# Designing a minibinder for an HNH nuclease domain-containing protein

The target is an HNH nuclease domain-containing protein from Gammaproteobacteria.

Target sequence: MHFPGRLQSIVLHESNKPQLGEEIEVITKARIGQSLFRKNLHIYWEGCSVTGCLLFSVLKASHIKPWKDSNPKEKVDPNNGLLLSPNLDSLFDGGFISFDSRGAILISPLLSNEDLNSLNINNNMKLKKIPPEIASYLKYHHENIYQGKL

Starting binder sequence: QTAEEIFRESRENFRRQAERFREKYGPKAAELFLQAMEQATRMLEAFLNGGDIEDFHPDFDFDDDDFNGNRDFLREMVRELERFIERVFQ

Computed backbone of the complex, before any changes:
Amino acid sequence: MHFPGRLQSIVLHESNKPQLGEEIEVITKARIGQSLFRKNLHIYWEGCSVTGCLLFSVLKASHIKPWKDSNPKEKVDPNNGLLLSPNLDSLFDGGFISFDSRGAILISPLLSNEDLNSLNINNNMKLKKIPPEIASYLKYHHENIYQGKL
Amino acid sequence: QTAEEIFRESRENFRRQAERFREKYGPKAAELFLQAMEQATRMLEAFLNGGDIEDFHPDFDFDDDDFNGNRDFLREMVRELERFIERVFQ
């Protein structure tokens, strides 16, 4: 998951008076939500959502519907997240891959065969689980983020 | 390790950190730090017991004017808050 550092900075920066208690409340709520989102993704996916990699220290908590496009409930909804290896996280965030309603990988035509080989990406990849609650988030990503056209 | 055990160990740590804040920023800073950590603890307890975090509104009993704009105190307090939250969710 890629939190914009500015969210936390903006909250601390925008307050005037009375503001210390309000600043602490907002920061605490944001950190709790972020920590819970990540923890719930670890519990549900039990590794990378695609490869099953168990090296949790390198895995990214990735929003399906981007954080910036999500309302407050969607930002912390574990159904709005995947647990991805760094290369898959970057490709997914950039719209070079997505997943269809059955969890099968969608690969952007912008990726050359050499890109696929170098990044170890292929058409047999899929999400390990397809909870029904992620369907609307995946639809959003496919329609708004995924680069399906040359 | 249970959430109750983590909270108990964390309260011991909060007391040690409060003495550090007292020495560096004065007794009022130690008081504010302990209030902040207690409110964060209550928020975490409510959340872990199924409460909606958006409905929780901590009630701080201190005057912002004492430390408004003290960036060093705020930065250090926020760092300790983040460490506490991370420990709870590890």

Every structure and binding outcome here is computationally predicted, not measured.

## The binder's long loop and second helix

The first mutant, D65Y, is predicted to weaken binding relative to the starting design. The binder's loop residue D65 has no steady contact with the target, yet with tyrosine there the complex cannot be modelled reliably. The contacts do not explain why.

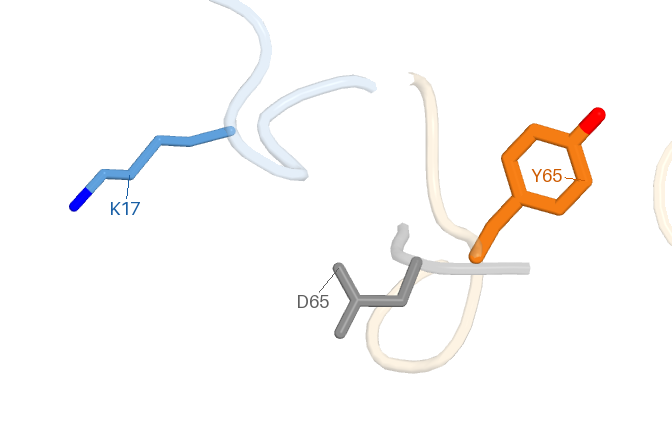
D65Y is shown with target K17, with the old side chain in gray, the new one in orange and the target in blue. The close-ups each come from a single predicted structure, whose polar contacts are dashed; only those that persist from model to model count as bonds in the text.

M43N, in the second helix, is predicted to be damaging. Methionine rests against target T28, K29 and I32, whereas asparagine leaves the binder without a dependable placement. A short, polar amide is probably a poor substitute for nonpolar surface here.

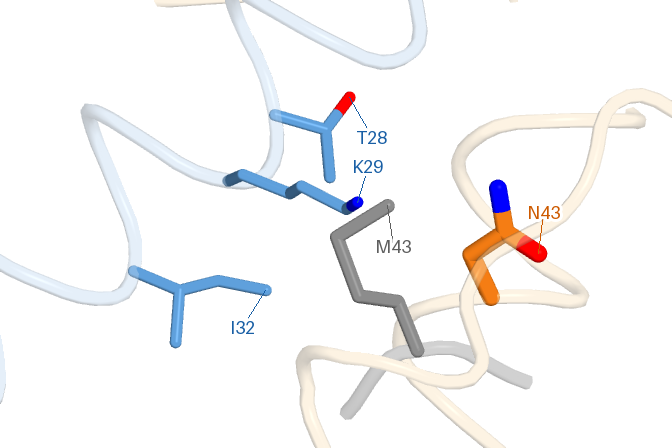
M43N is shown with target T28, K29 and I32.

Back in the loop, N68I is predicted to be harmful. N68 only grazes target K17, too little to explain why the binding mode becomes uncertain with isoleucine. Asparagine can adopt backbone shapes that isoleucine resists, so the cost may lie within the loop.

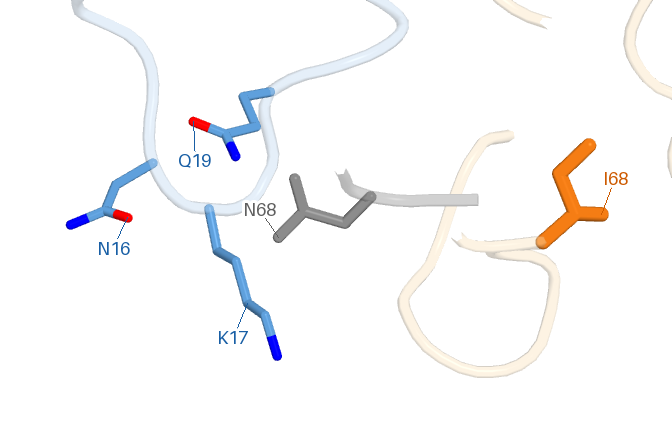
N68I, overlaid on the earlier design's pose, is shown with target N16, K17 and Q19.

A36I, in the second helix, is predicted to be tolerated. Both side chains meet target I24, so the added bulk finds no new partner. The starting design remains the running best.

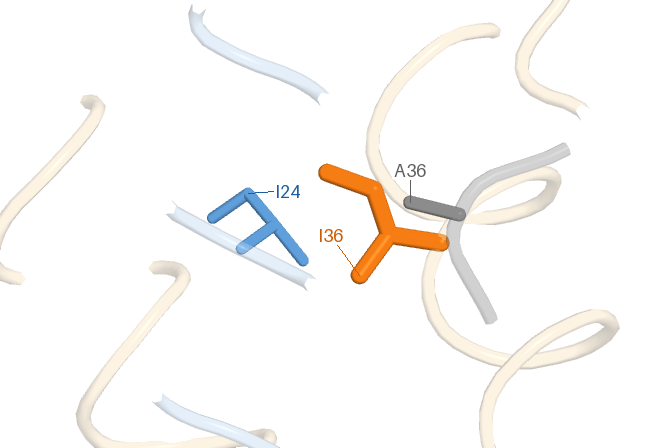
A36I is shown with target I24.

## Around target I32

F47I, near the end of the second helix, is predicted to strengthen binding. Phenylalanine lies against target I32 and L36, which isoleucine only brushes. Elsewhere, binder F62 gains contact with target G21, while binder A36 leaves target I24 and binder H57 loses its hydrogen bond to target E25. The smaller side chain may let the whole binder settle differently. This mutant becomes the running best.

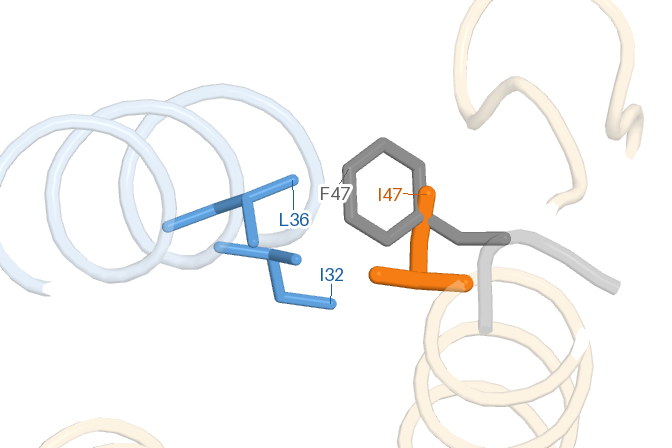
F47I is shown with target I32 and L36.

Adding I85L in the third helix is predicted to be advantageous. Leucine keeps isoleucine's contacts with target R31 and I32 and also reaches S35. Branching farther from the backbone may fit this surface better. Binder L81 now meets target R31, binder E54 meets target P72, and binder F89 leaves target I32 while gaining a backbone hydrogen bond to target K39. The edit is carried forward.

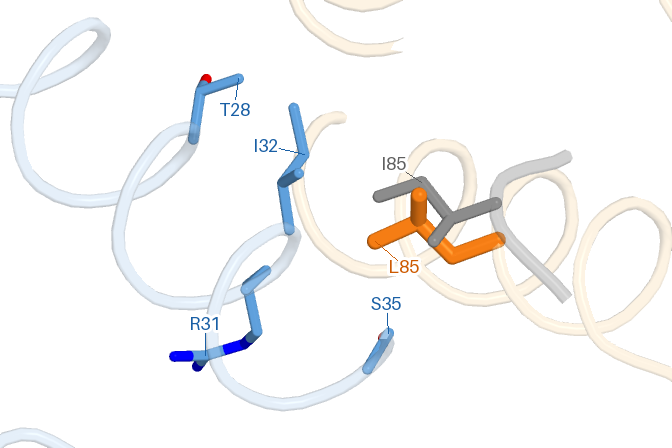
I85L is shown with target T28, R31, I32 and S35.

At the same position, L85K is predicted to weaken binding greatly. Leucine's fit against target R31, I32 and S35 gives way to a complex with no trustworthy arrangement. Lysine would bring a positive charge beside an arginine and a hydrophobic side chain, a likely source of the penalty.

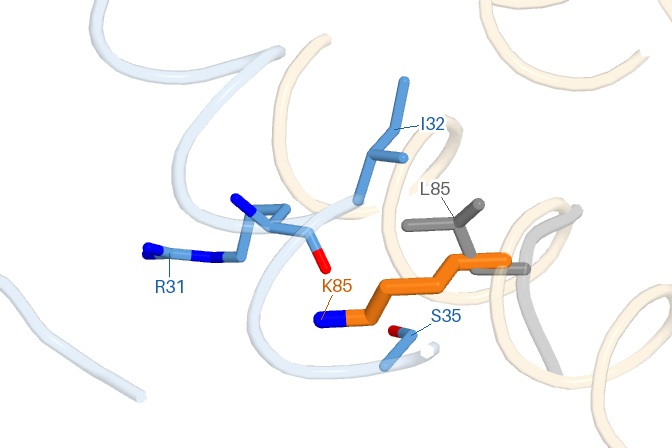
L85K, overlaid on the earlier design's pose, is shown with target R31, I32 and S35.

## From target Q19 to I27

The loop edit D64I is predicted to be harmless. Aspartate touches target Q19, while isoleucine only skims target L20, and the backbone hydrogen bond between binder F89 and target K39 disappears. The negative charge seems dispensable, but the edit brings no gain and is not kept.

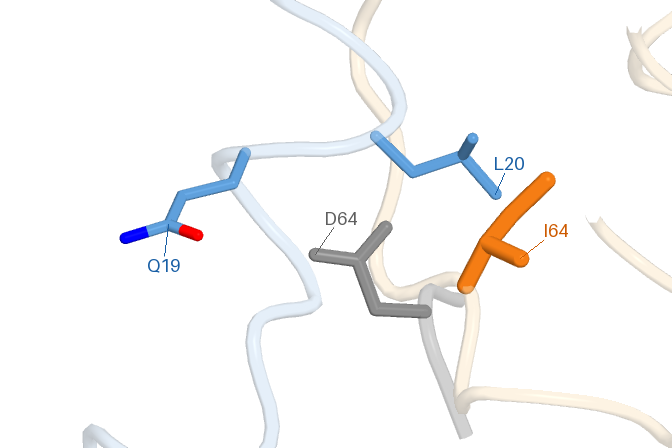
D64I is shown with target Q19 and L20.

L32S, in the second helix, is predicted to be severely damaging. Leucine nestles against target L20 and I24, and with serine the binder cannot be placed with confidence. Serine is probably too small and polar to cover this hydrophobic patch.

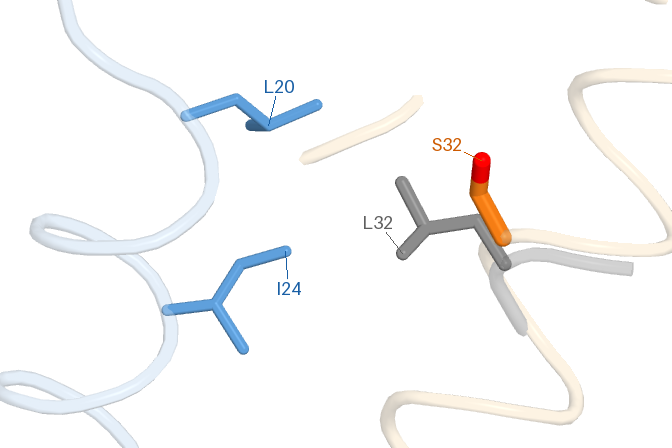
L32S is shown with target L20 and I24.

In the third helix, V78I is predicted to leave binding about the same. Either residue contacts target I27, so the extra carbon appears to fit without adding much. The running best keeps valine.

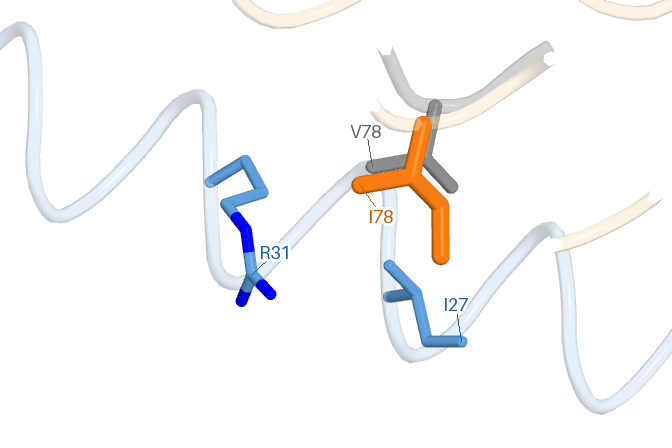
V78I is shown with target I27 and R31.

P58N, in the loop, is predicted to be tolerated. Asparagine preserves proline's contact with target E25 and adds a backbone hydrogen bond to it. That gain may be offset elsewhere: binder E54 and D64 part from target P72 and Q19, respectively, and binder F89 loses its hydrogen bond to target K39. The edit is not retained.

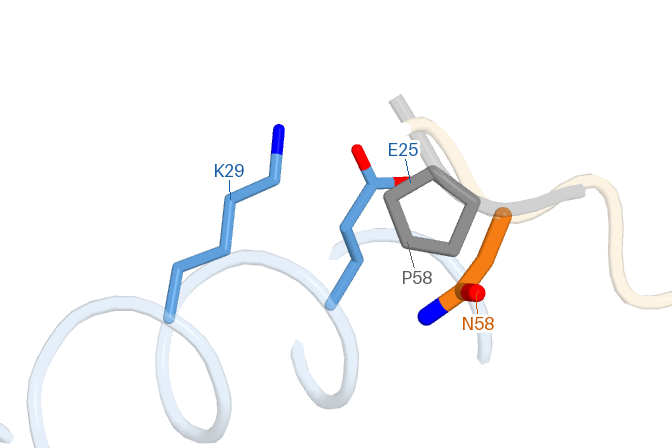
P58N is shown with target E25 and K29.

## Opposite target R31

E82T, in the third helix, is predicted to be harmless. The salt bridge to target R31 becomes a hydrogen bond, which suggests that a neutral polar partner can suffice. Binder E54 leaves target P72, and binder R71 loses its salt bridge with target E23. The running best is unchanged.

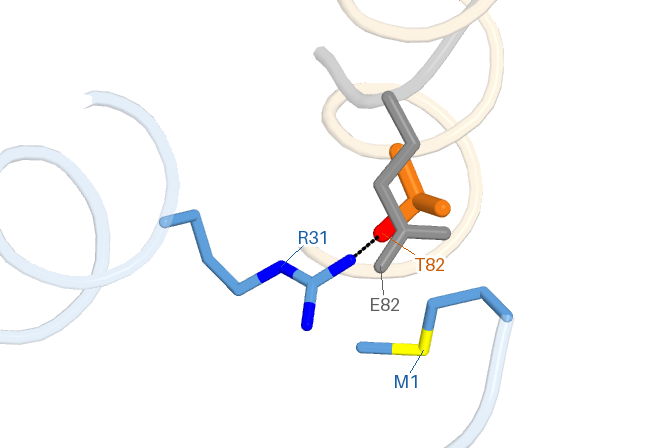
E82T is shown with target M1 and R31.

E82D is predicted to be helpful. Aspartate keeps glutamate's salt bridge to target R31, while binder E54 again leaves target P72. The contacts alone do not explain the gain, though a shorter side chain may give up less freedom when it pairs. E82D joins F47I and I85L in the running best.

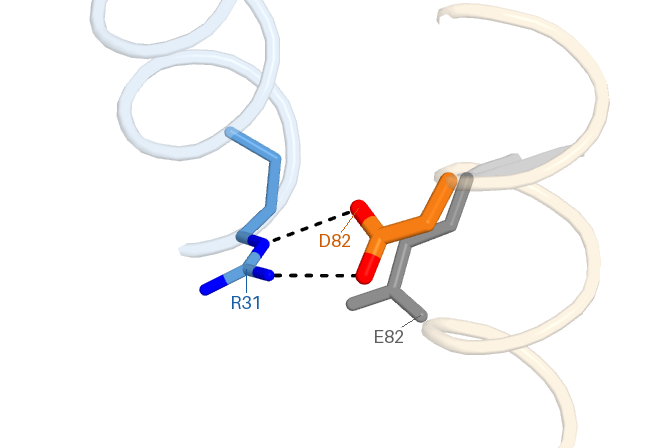
E82D is shown with target R31.

## Along the target helix from E25 to K39

The combined mutant A40V/P58E/F89I is predicted to weaken binding. In the second helix, alanine lightly touches target T28 and I32, and valine settles against T28. At the end of the third helix, isoleucine retains phenylalanine's contacts with target S35, L36 and K39. In the loop, glutamate has less contact with target E25 than proline does, perhaps because like charges repel. Target I24 also gains binder L74 as a partner and loses binder L32. No single edit can be assigned the blame.

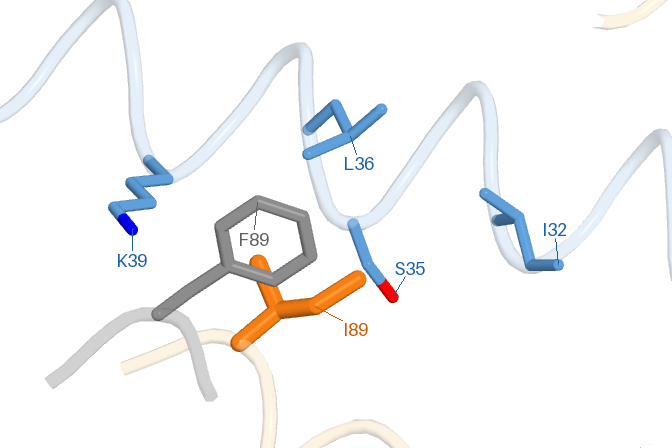
F89I is shown with target I32, S35, L36 and K39.

The combined mutant N13R/M43L/P58F is predicted to strengthen binding. Position 13, in the first helix, has no lasting target contact before or after. Leucine at 43 stays on target I32 but gives up methionine's contacts with T28 and K29. Phenylalanine at 58 keeps the contact with target E25, adds a backbone hydrogen bond to it and extends to target T28.

Elsewhere, binder R71 forms a hydrogen bond to the backbone of target P18, binder L74 reaches target I24, and binder I53 leaves target I32. The new aromatic ring may cover surface that methionine vacates, but the edits are not tested separately. All three enter the running best.

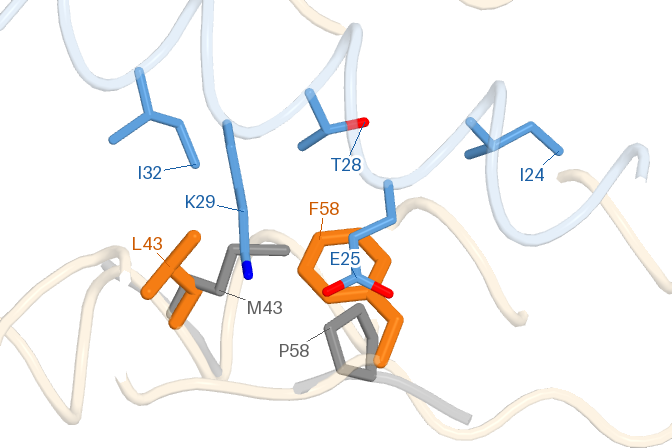
P58F and M43L are shown with target I24, E25, T28, K29 and I32.

## Opposite target T28

L81Y, in the third helix, is predicted to be harmful. Leucine spans target T28 and R31. Tyrosine keeps T28 and forms a hydrogen bond to it, but loses R31. The new bond apparently does not make up for leucine's fit.

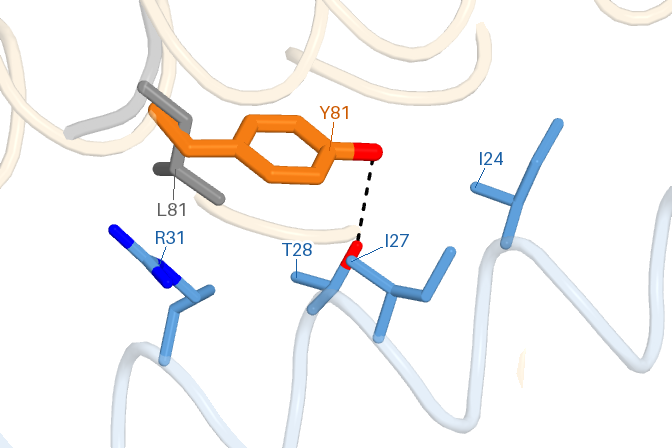
L81Y is shown with target I24, I27, T28 and R31.

For L81V, the prediction is also weaker binding. Valine contacts target T28 but not R31. Binder F62 also leaves target L20 and G21, and binder R71 loses its hydrogen bond to target P18. Since a larger and a smaller residue both lose target R31, leucine's particular shape seems to matter, and it stays.

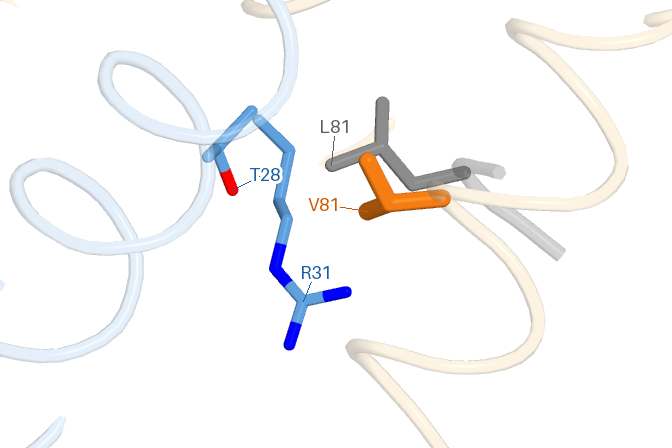
L81V is shown with target T28 and R31.

## Beside target Q19 and L20

The loop edit D64N is predicted to make little difference to binding. Aspartate by now only grazes target Q19 and L20, and asparagine has no consistent contact. Binder L74 gains target I27, while binder F62 loses target G21 and binder R71 loses target P18 and L20. As with D64I, the position looks peripheral, and the edit is not kept.

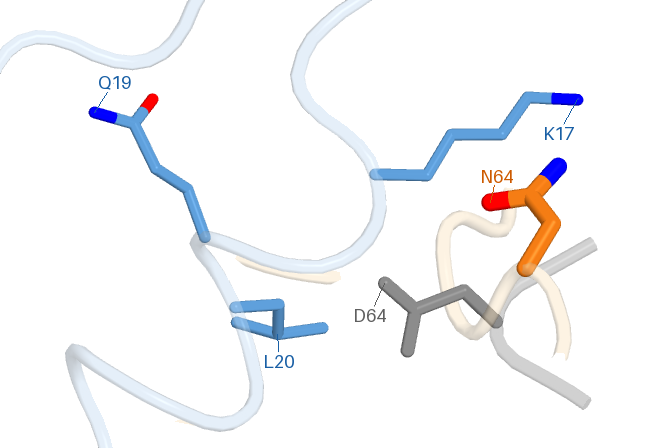
D64N is shown with target K17, Q19 and L20.

## The whole interface

The overall best design carries N13R/M43L/F47I/P58F/E82D/I85L. It is predicted to bind much better than the starting design, and its interface is modelled with confidence.

Final binder sequence: QTAEEIFRESRERFRRQAERFREKYGPKAAELFLQAMEQATRLLEAILNGGDIEDFHFDFDFDDDDFNGNRDFLREMVRELDRFLERVFQ

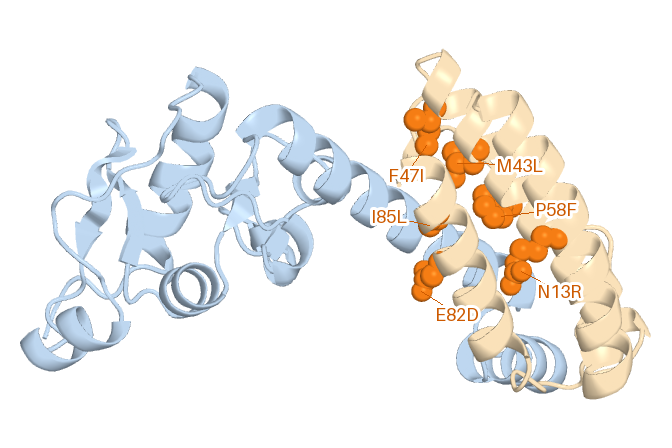
The final complex is shown with the target in pale blue, the binder in pale orange and the side chains that differ from the start as orange spheres.

The predictions favor a largely hydrophobic binder face running along the target helix. Binder L32 covers target L20 and I24, helped by binder F60, F62, F67, F73, L74 and M77. Leucines at binder positions 81 and 85 together span target T28, R31, I32 and S35, and binder F89 continues to target L36 and K39. Near target I32, the favored binder residues are a nonpolar one at 43 and isoleucine over phenylalanine at 47. Phenylalanine at 58 is supported only together with N13R and M43L.

Among polar contacts, aspartate is the best residue tried at binder position 82, opposite target R31, and binder R71 pairs with target E23. Binder positions 36, 64 and 78 accept the edits tried without gain. The predictions argue against serine at 32, asparagine at 43, lysine at 85, and tyrosine or valine at 81. They also disfavor D65Y and N68I, so a loop residue with little target contact is not necessarily free to change.